# Refining a minibinder against a lysine-specific metallo-endopeptidase domain

The surface covered by the binder ran from an exposed strand edge, across a patch of aromatic and aliphatic side chains, to a lysine-rich stretch near the amino terminus. It belonged to a lysine-specific metallo-endopeptidase domain-containing protein from Enterobacterales.

Target sequence: MAKTKWPKLPRFFVPLFHCANVYLCRSKEEWQQAEKALGVSLADVSMFNGACRHFFDDVTGENVYLIGVFDNSVSTLVHECAHATFYCCNDVGVTIDTGTANETYCYLLDRMFSAFLPYIKQD

Starting binder, 73 residues: HVAGGREAVSSETFRAFQEDVFDEALENEDDDEEDYIDQNGRRITPREYARQMAADRPRLAAYLEQQLAARRQ

Predicted starting complex, target first:
Amino acid sequence: MAKTKWPKLPRFFVPLFHCANVYLCRSKEEWQQAEKALGVSLADVSMFNGACRHFFDDVTGENVYLIGVFDNSVSTLVHECAHATFYCCNDVGVTIDTGTANETYCYLLDRMFSAFLPYIKQD
Amino acid sequence: HVAGGREAVSSETFRAFQEDVFDEALENEDDDEEDYIDQNGRRITPREYARQMAADRPRLAAYLEQQLAARRQ
């Protein structure tokens, strides 16, 4: 039985906390290949423009956030980055409120979105 | 749009995926398509990407060194 190889995907290493790598799938084919390589059940993404899943190494606790943007849309990208940023804050114990934690969320979202934006086709 | 809770991956499978990432980066080292982004949003070389992934992870660092040695001319 051949193992599915991890696809070549843009990667963003979360700054500040260094708690996770984030990978961008730009097609449902890349998304399915990534899920197969991680040995997880395949999400039905046939009806969706984007996706975000959160995985961890069951011994070390290392995190991976998998985001998908299937419609070439900047709107979809920011939406999925927001989900991944929430995962990051939760994983490191940062409370999201109107204080200092609010700036942490905004910084992480900004950096992640900015890193992936060049990979989204724009008119 | 699909979102869910935190999902466990066996450590063996997680390691295999990390090795695939290293192998892909090293295989494309001379490729003009540099799709590796650091934490500051800068494009970096595949070698630098692999080195950063191996930082503070001794087993992955040993694997990386082994792969670099195997590819040396």
């Amino acid at each position: 039985m051949a193992k599915t190889k991890w696809p070549k995907l843009p990667r963003f290493f979360v700054p500040l906390f260094h708690c996770a790598n984030v990978y961008l799938c730009r097609s449902k084919e890349e998304w399915q290949q990534a899920e197969k390589a991680l040995g997880v059940s395949l999400a039905d993404v046939s009806m969706f423009n984007g996706a975000c899943r959160h995985f961890f190494d069951d011994v070390t606790g290392e995190n991976v956030y998998l985001i998908g943007v299937f419609d070439n849309s900047v709107s979809t990208l920011v939406h999925e980055c927001a989900h991944a940023t929430f995962y990051c804050c939760n994983d490191v114990g940062v409370t999201i409120d109107t204080g200092t934690a609010n700036e942490t969320y905004c910084y992480l979202l900004d950096r992640m979105f900015s890193a992936f934006l060049p990979y989204i086709k724009q008119d | 749009h699909v979102a869910g809770g935190r999902e466990a991956v066996s450590s063996e499978t997680f390691r295999a995926f990390q090795e695939d990432v290293f192998d892909e980066a090293l295989e494309n080292e001379d490729d003009d398509e540099e799709d590796y982004i650091d934490q500051n949003g800068r494009r970096i070389t595949p070698r630098e990407y692999a080195r950063q992934m191996a930082a503070d992870r001794p087993r992955l660092a040993a694997y990386l060194e082994q792969q670099l040695a195997a590819r040396r001319q």

All structures and binding outcomes here came from computed predictions of the interface, not from measurements. Each step made substitutions in the working design, the best binder up to that point, and was compared with it. Only improvements were carried forward. Residues belong to the binder unless marked as the target's.

## The central loop and amino terminus

Step 1 combined Asp20Ala, Asp35Met and Gln39Glu. Asp20 had touched target Lys5 and Trp6, Asp35 target Tyr119, and Gln39 target Pro15. The variant ranked better and became the working design. Met35 lay against target Lys8, Leu9, Pro10 and Tyr119 and paired its backbone with target Arg11. Glu39 reached target Phe13 and His18, while Ala20 made little contact. Burying methionine plausibly helped, although no substitution was tested alone.

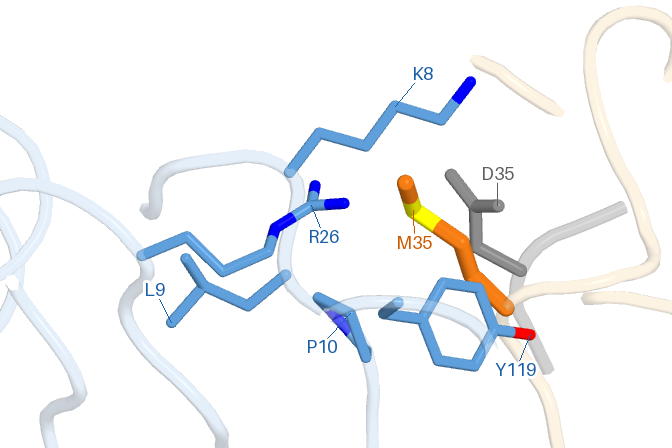
Asp35Met beside target Lys8, Pro10 and Tyr119, with the old side chain gray, the new one orange and target residues blue. Each close-up shows one of several predicted models, with close polar atoms joined by dashes; the text goes by what most predictions agree on, which may be fewer bonds.

Step 2, His1Val, replaced a histidine that touched target His79 and hydrogen-bonded to target Glu80. The ranking hardly moved. Valine simply rested against target Glu80, suggesting that the hydrogen bond was dispensable.

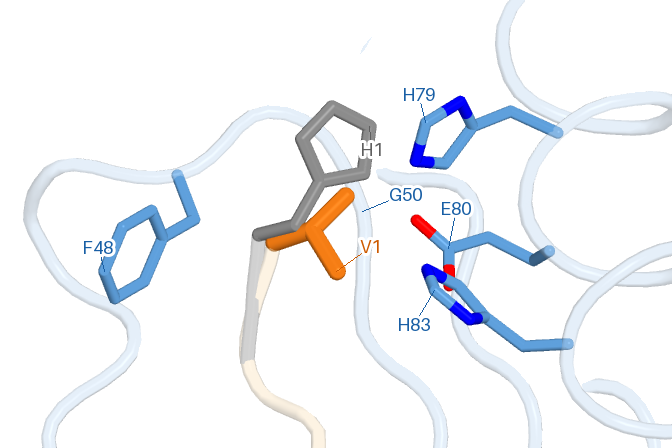
His1Val near target His79, Glu80 and His83.

## The helical face

Step 3 made Ala8Pro, Phe17Tyr and Glu39Gln. Ala8 had touched target Phe56; Phe17, target Trp6, Leu38 and Val64; and Glu39, target Phe13 and His18. The variant ranked about level with the working design. Pro8 and Tyr17 preserved their contacts, Tyr17 added a hydrogen bond to target Tyr23, and Gln39 shifted to target Pro15. The patch apparently accommodated either aromatic ring.

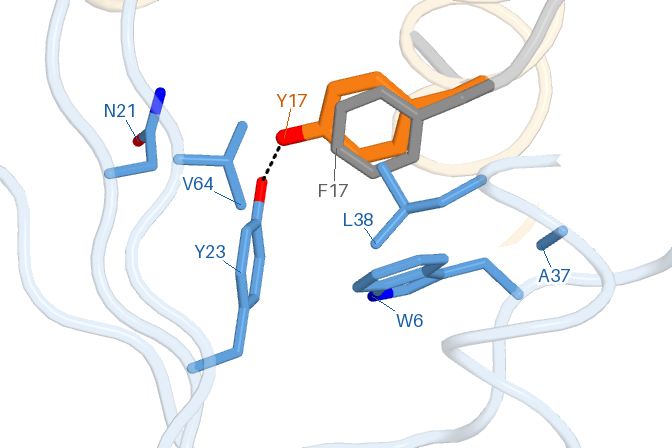
Phe17Tyr among target Trp6, Tyr23, Leu38 and Val64.

In step 4, Phe17Lys, Ala25Tyr and Tyr49Gln changed that same phenylalanine, an alanine without steady contacts, and a tyrosine lying against target Arg11. The design ranked far worse and could not be placed reliably on the target. Putting a charge into the nonpolar patch was one likely cause.

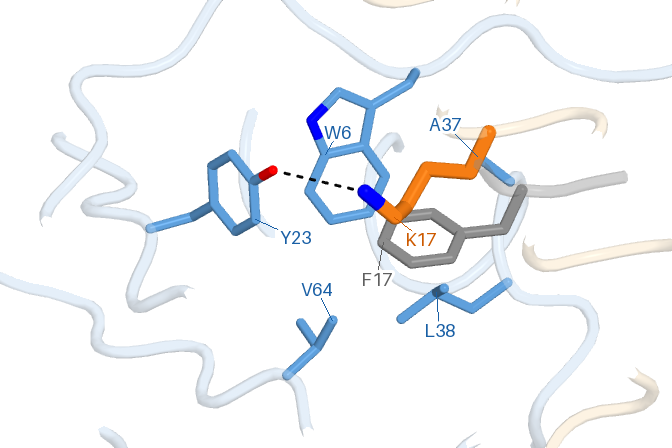
Phe17Lys with target Trp6, Leu38 and Val64.

## The central loop and its flanking contacts

Step 5 introduced Glu7Asp, Met35Asp and Glu39Gly. Glu7 had formed a salt bridge with target Arg53, and the other two held the contacts gained in step 1. The variant underperformed in silico. Asp7 retained the bridge, but Asp35 lost methionine's packing and backbone pairing, and Gly39 only grazed the surface. The reduced loop contact probably contributed.

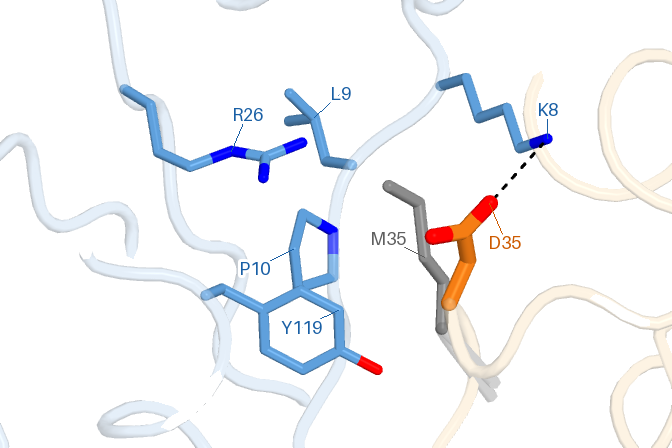
Met35Asp beside target Lys8, Pro10 and Tyr119.

Step 6 joined Asp32Leu, Arg43Phe and Tyr49Lys. Asp32 had no steady partner, Arg43 brushed target Pro118 and Tyr119, and Tyr49 touched target Arg11. The result ranked much worse. Although Phe43 settled against target Tyr119, Lys49 brought positive charge close to target Arg11, and Met35 lost its backbone pairing there. Repulsion was a plausible contributor.

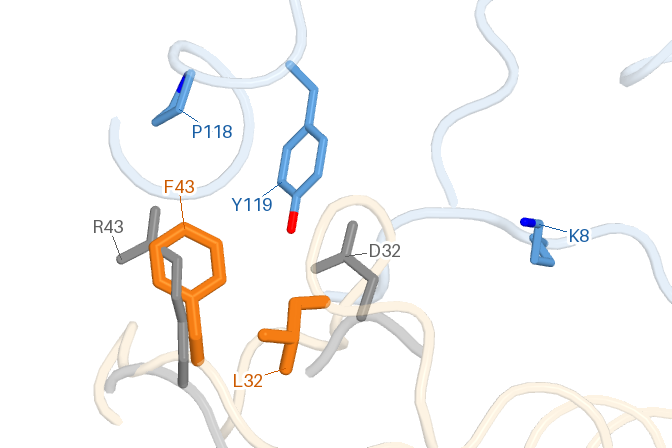
Arg43Phe and Asp32Leu with target Lys8, Pro118 and Tyr119.

Step 7 made Glu34Leu, at a residue whose backbone hydrogen-bonded to target Tyr119. It outperformed the working design in silico and was kept. Leu34 made the same bond, while Ile37 gained contact with target Tyr119 and Glu24 with target Pro7. The benefit may have been indirect, since leucine itself added no contact.

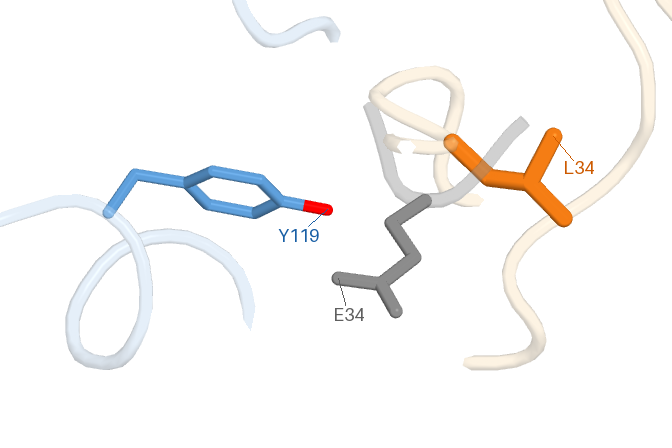
Glu34Leu beside target Tyr119.

Step 8 comprised His1Arg, Thr13Asn, Glu33Thr and Tyr49Glu. His1 had hydrogen-bonded to target Glu80 and His83, Tyr49 had engaged target Arg11 and Tyr23, and the other two were peripheral. This design ranked worse. Arg1 bonded to target His79 and Glu49 formed a salt bridge with target Arg11, but Ile37 lost backbone bonds to target Arg11 and Phe13. Those losses may have outweighed the new charge pair.

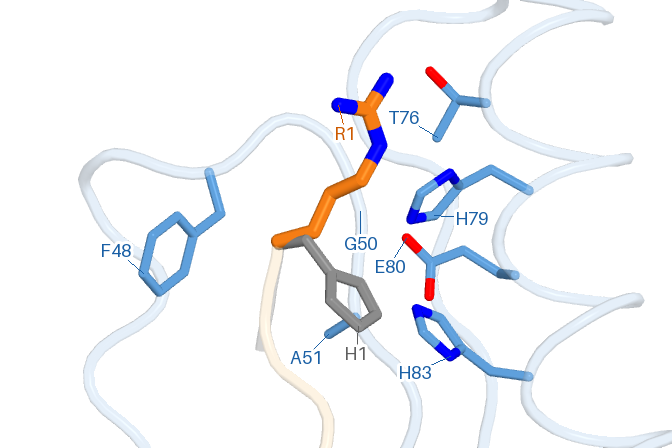
His1Arg near target His79, Glu80 and His83.

## The paired strand and adjoining helix

Step 9 applied Glu7Asp, Val9Glu and Phe17Tyr. Glu7 and Val9 had paired with the target's backbone and flanked its Phe55, while Phe17 covered the nonpolar patch. The variant underperformed severely in silico. Tyr17 stayed in place, but positions 7 through 9 lost their contacts. Because Asp7 had preserved pairing in step 5, suspicion fell mainly on the charge at position 9.

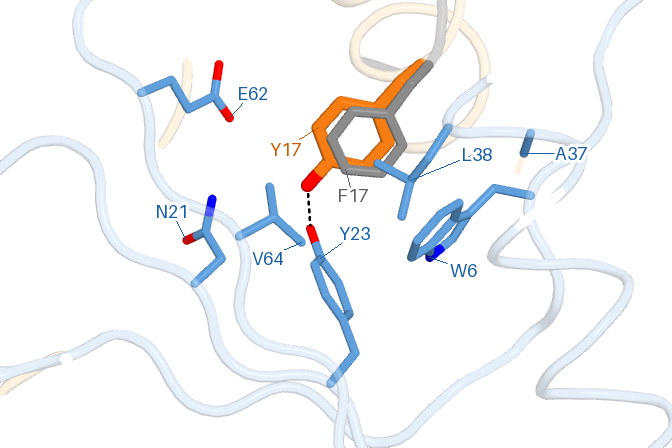
Phe17Tyr amid target Trp6, Tyr23, Leu38 and Val64.

In step 10, Ser11Phe replaced a serine that hydrogen-bonded to target Asp57. The design ranked worse. Phe11 kept a backbone bond to target Asp58 and touched target Val59 and Thr60, but this packing apparently could not make up for the hydroxyl's bond.

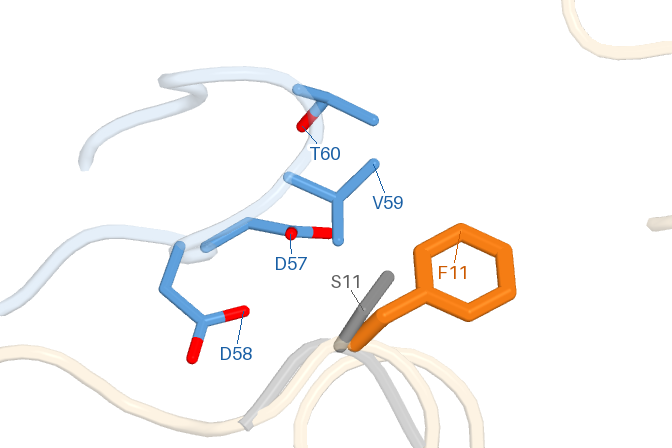
Ser11Phe beside target Asp57, Asp58, Val59 and Thr60.

Step 11 combined Gly5Asp, Phe14Arg and Met53Gly. Phe14 had nestled among target Phe56, Asp57, Glu62 and Val64, whereas the others made only glancing contact. A far worse ranking followed, with no dependable model of the complex. Losing the well-packed ring was the likeliest cause, though glycine could also have destabilized the second helix.

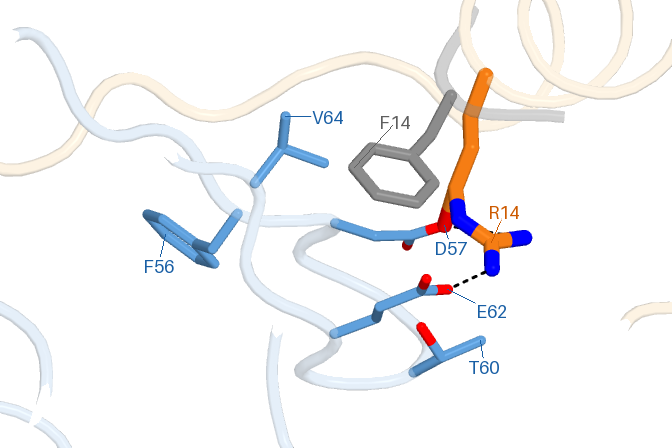
Phe14Arg with target Phe56, Asp57, Glu62 and Val64.

Step 12 paired Glu7Asp with Leu34Lys, at residues bonded to target Arg53 and Tyr119, respectively. The pair underperformed in silico. Both new residues kept the old contacts, although Arg6 lost its bond to target Gly61 and Ile37 its packing against target Tyr119. The contacts did not reveal which substitution was responsible.

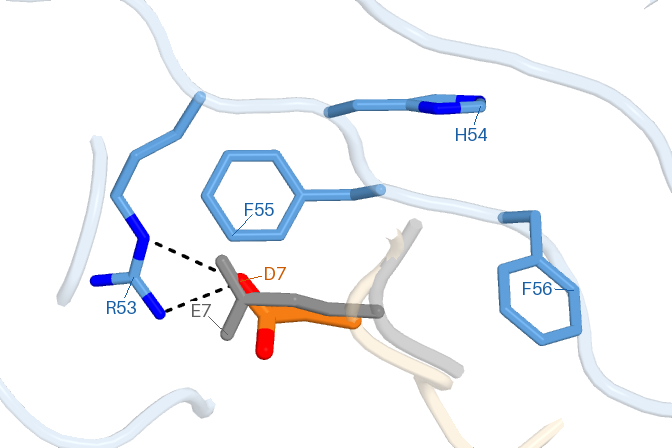
Glu7Asp along target Arg53, His54, Phe55 and Phe56.

Step 13 made Val9Tyr and Glu39Lys. Val9 had rested on target Phe55, and Glu39 on target Pro15 and His18. The variant ranked far worse, and its position on the target became uncertain. Tyrosine may have been too bulky, but the charge reversal could also have mattered.

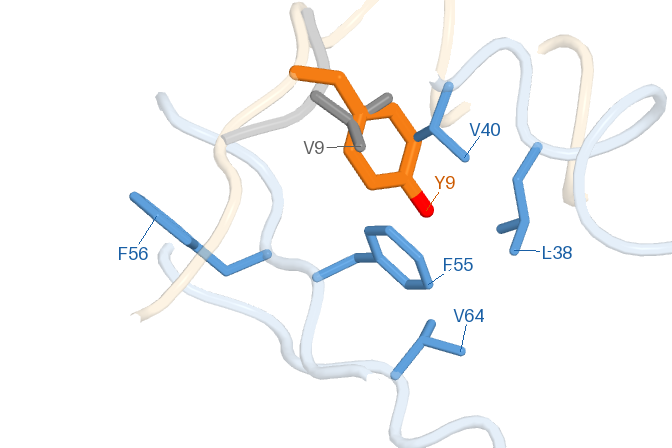
Val9Tyr with target Leu38, Val40 and Phe55.

Step 14 brought together Gly4Ser, Val9Ile, Ser10Pro and Phe22Leu. Gly4 had bonded to target Tyr87, Val9 had touched target Phe55, and the others had little or no contact. The combination ranked better and was carried forward. Ile9 kept the strand pairing and also reached target Leu38 and Val40, while the other new residues added no contacts. Fuller nonpolar packing was a reasonable explanation, though proline might also have stiffened the turn.

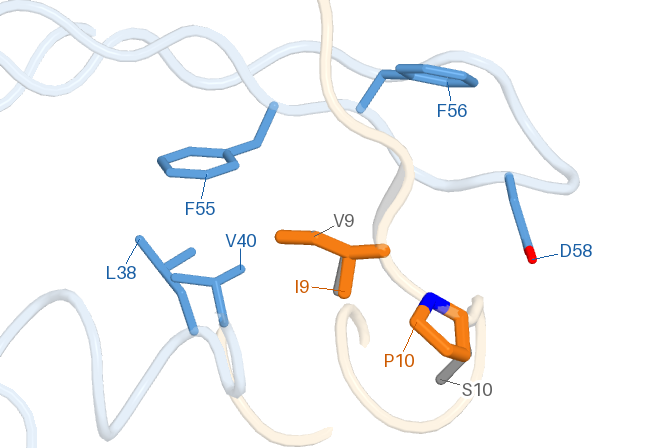
Val9Ile and Ser10Pro near target Leu38, Val40, Phe55 and Asp58.

## Along the target's amino-terminal segment

Step 15 introduced Ile37Val and Tyr49Leu. Ile37 had paired with the backbone of target Arg11 and Phe13, and Tyr49 had touched target Arg11 and bonded to target Tyr23. The variant outperformed the working design in silico and replaced it. Val37 preserved the pairing, Leu49 kept only the arginine contact, and Glu24 regained a contact with target Pro7 lost in step 14. These changes did not clearly explain the gain.

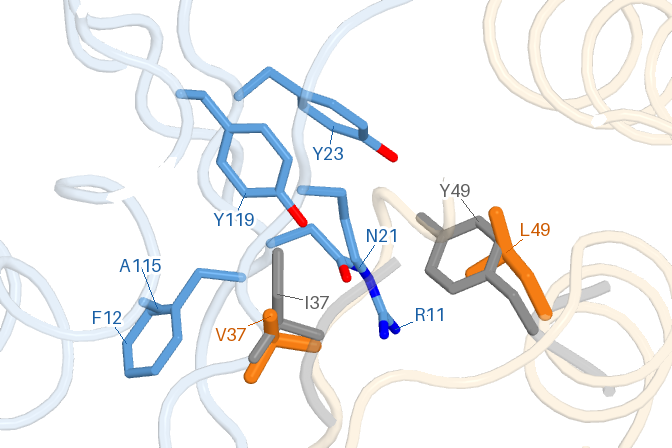
Ile37Val and Tyr49Leu with target Arg11, Phe12, Tyr23 and Ala115.

In step 16, Ala16Ser and Glu24Pro altered the first helix, where Ala16 had skimmed target Lys3 and Glu24 had lain along target Trp6, Pro7 and Lys8. The design ranked much worse and yielded no trustworthy placement. Proline, which lacks a backbone amide hydrogen, probably disrupted the helix.

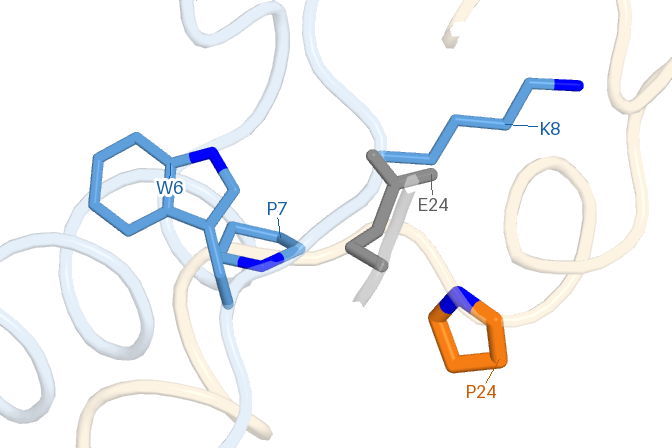
Glu24Pro, with the variant overlaid on the earlier design's pose, beside target Trp6, Pro7 and Lys8.

## The strand and its leading loop

Step 17 made Ser4Asp and Ile9His. The Ser4 backbone had bonded to target Tyr87, and Ile9 had contacted target Leu38, Val40 and Phe55. The variant underperformed by a wide margin in silico. Asp4 gained a salt bridge with target Arg53 and His9 bonded to the backbone of target Leu38, but Arg6 lost its bond to target Gly61. A polar ring probably suited isoleucine's nonpolar site poorly.

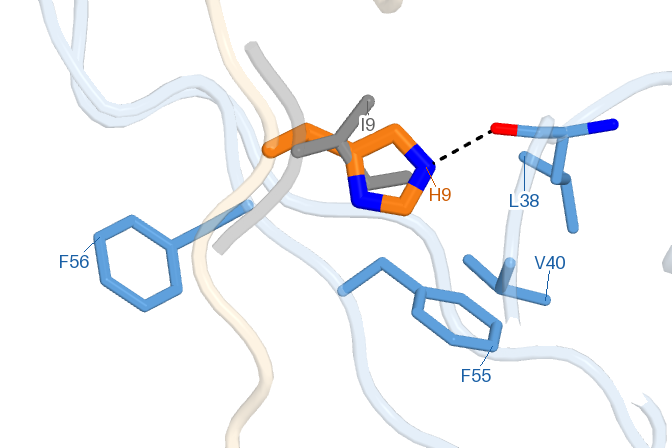
Ile9His among target Leu38, Val40 and Phe55.

Step 18 combined Val2Thr, Arg6Glu, Val21Leu and Tyr36Lys. Val2 had touched target Phe48 and Ala51, Arg6 had bonded to target Gly61, Asn63 and Asp91, and Val21 and Tyr36 had met target Trp6 and Arg11, respectively. The result ranked far worse. Leu21 added contact with target Tyr23, but Thr2 shifted toward target His79 and Glu80, Glu6 lost those arginine bonds, and Lys36 had no steady partner. Reversing the charge near target Asp91 plausibly contributed.

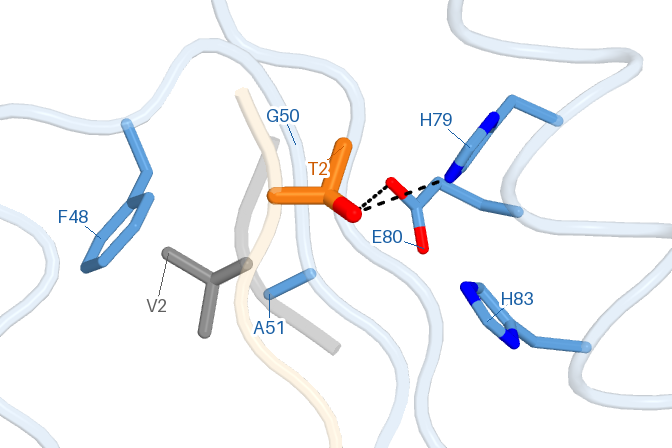
Val2Thr, with the old binder overlaid on the new pose, near target Phe48, His79 and Glu80.

## The whole interface

The best design came from step 15 and included the substitutions of steps 1, 7 and 14. It ranked far better than the start, with a confidently predicted interface.

Final sequence: HVASGREAIPSETFRAFQEAVLDEALENEDDDELMYVDENGRRITPRELARQMAADRPRLAAYLEQQLAARRQ

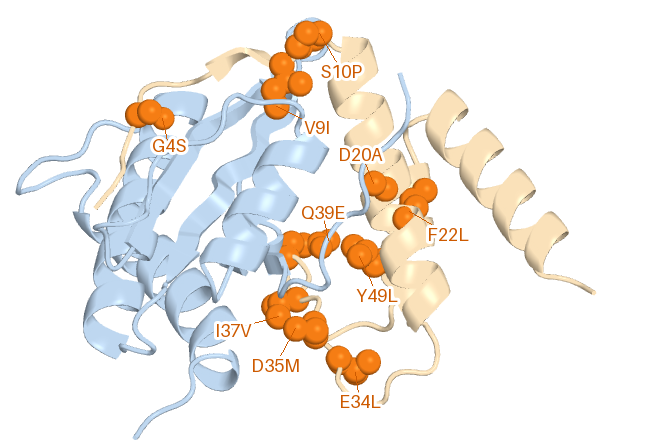
The final complex, with the target pale blue, the binder pale orange and side chains that differ from the start as orange spheres.

The predictions favored backbone pairing in two places: binder positions 7 and 9 along target His54 to Asp58, and positions 35 and 37 along target Arg11 to Phe13. Around these, they favored a branched aliphatic residue at 9, aromatic rings at 14 and 17, methionine at 35, and leucine at 34 and 49. The preferred polar contacts joined Arg6, Glu7 and Ser11 to target Asp91, Arg53 and Asp57, respectively.

The predictions disfavored polar or bulky residues at 9, phenylalanine at 11, charges at 14, 17 or 49, glutamate at 6, aspartate at 7, and proline at 24. Most of these preferences were inferred from combined substitutions. Added hydrogen bonds or salt bridges did not rescue predicted binding in variants that gave up nonpolar packing or backbone pairing at these sites.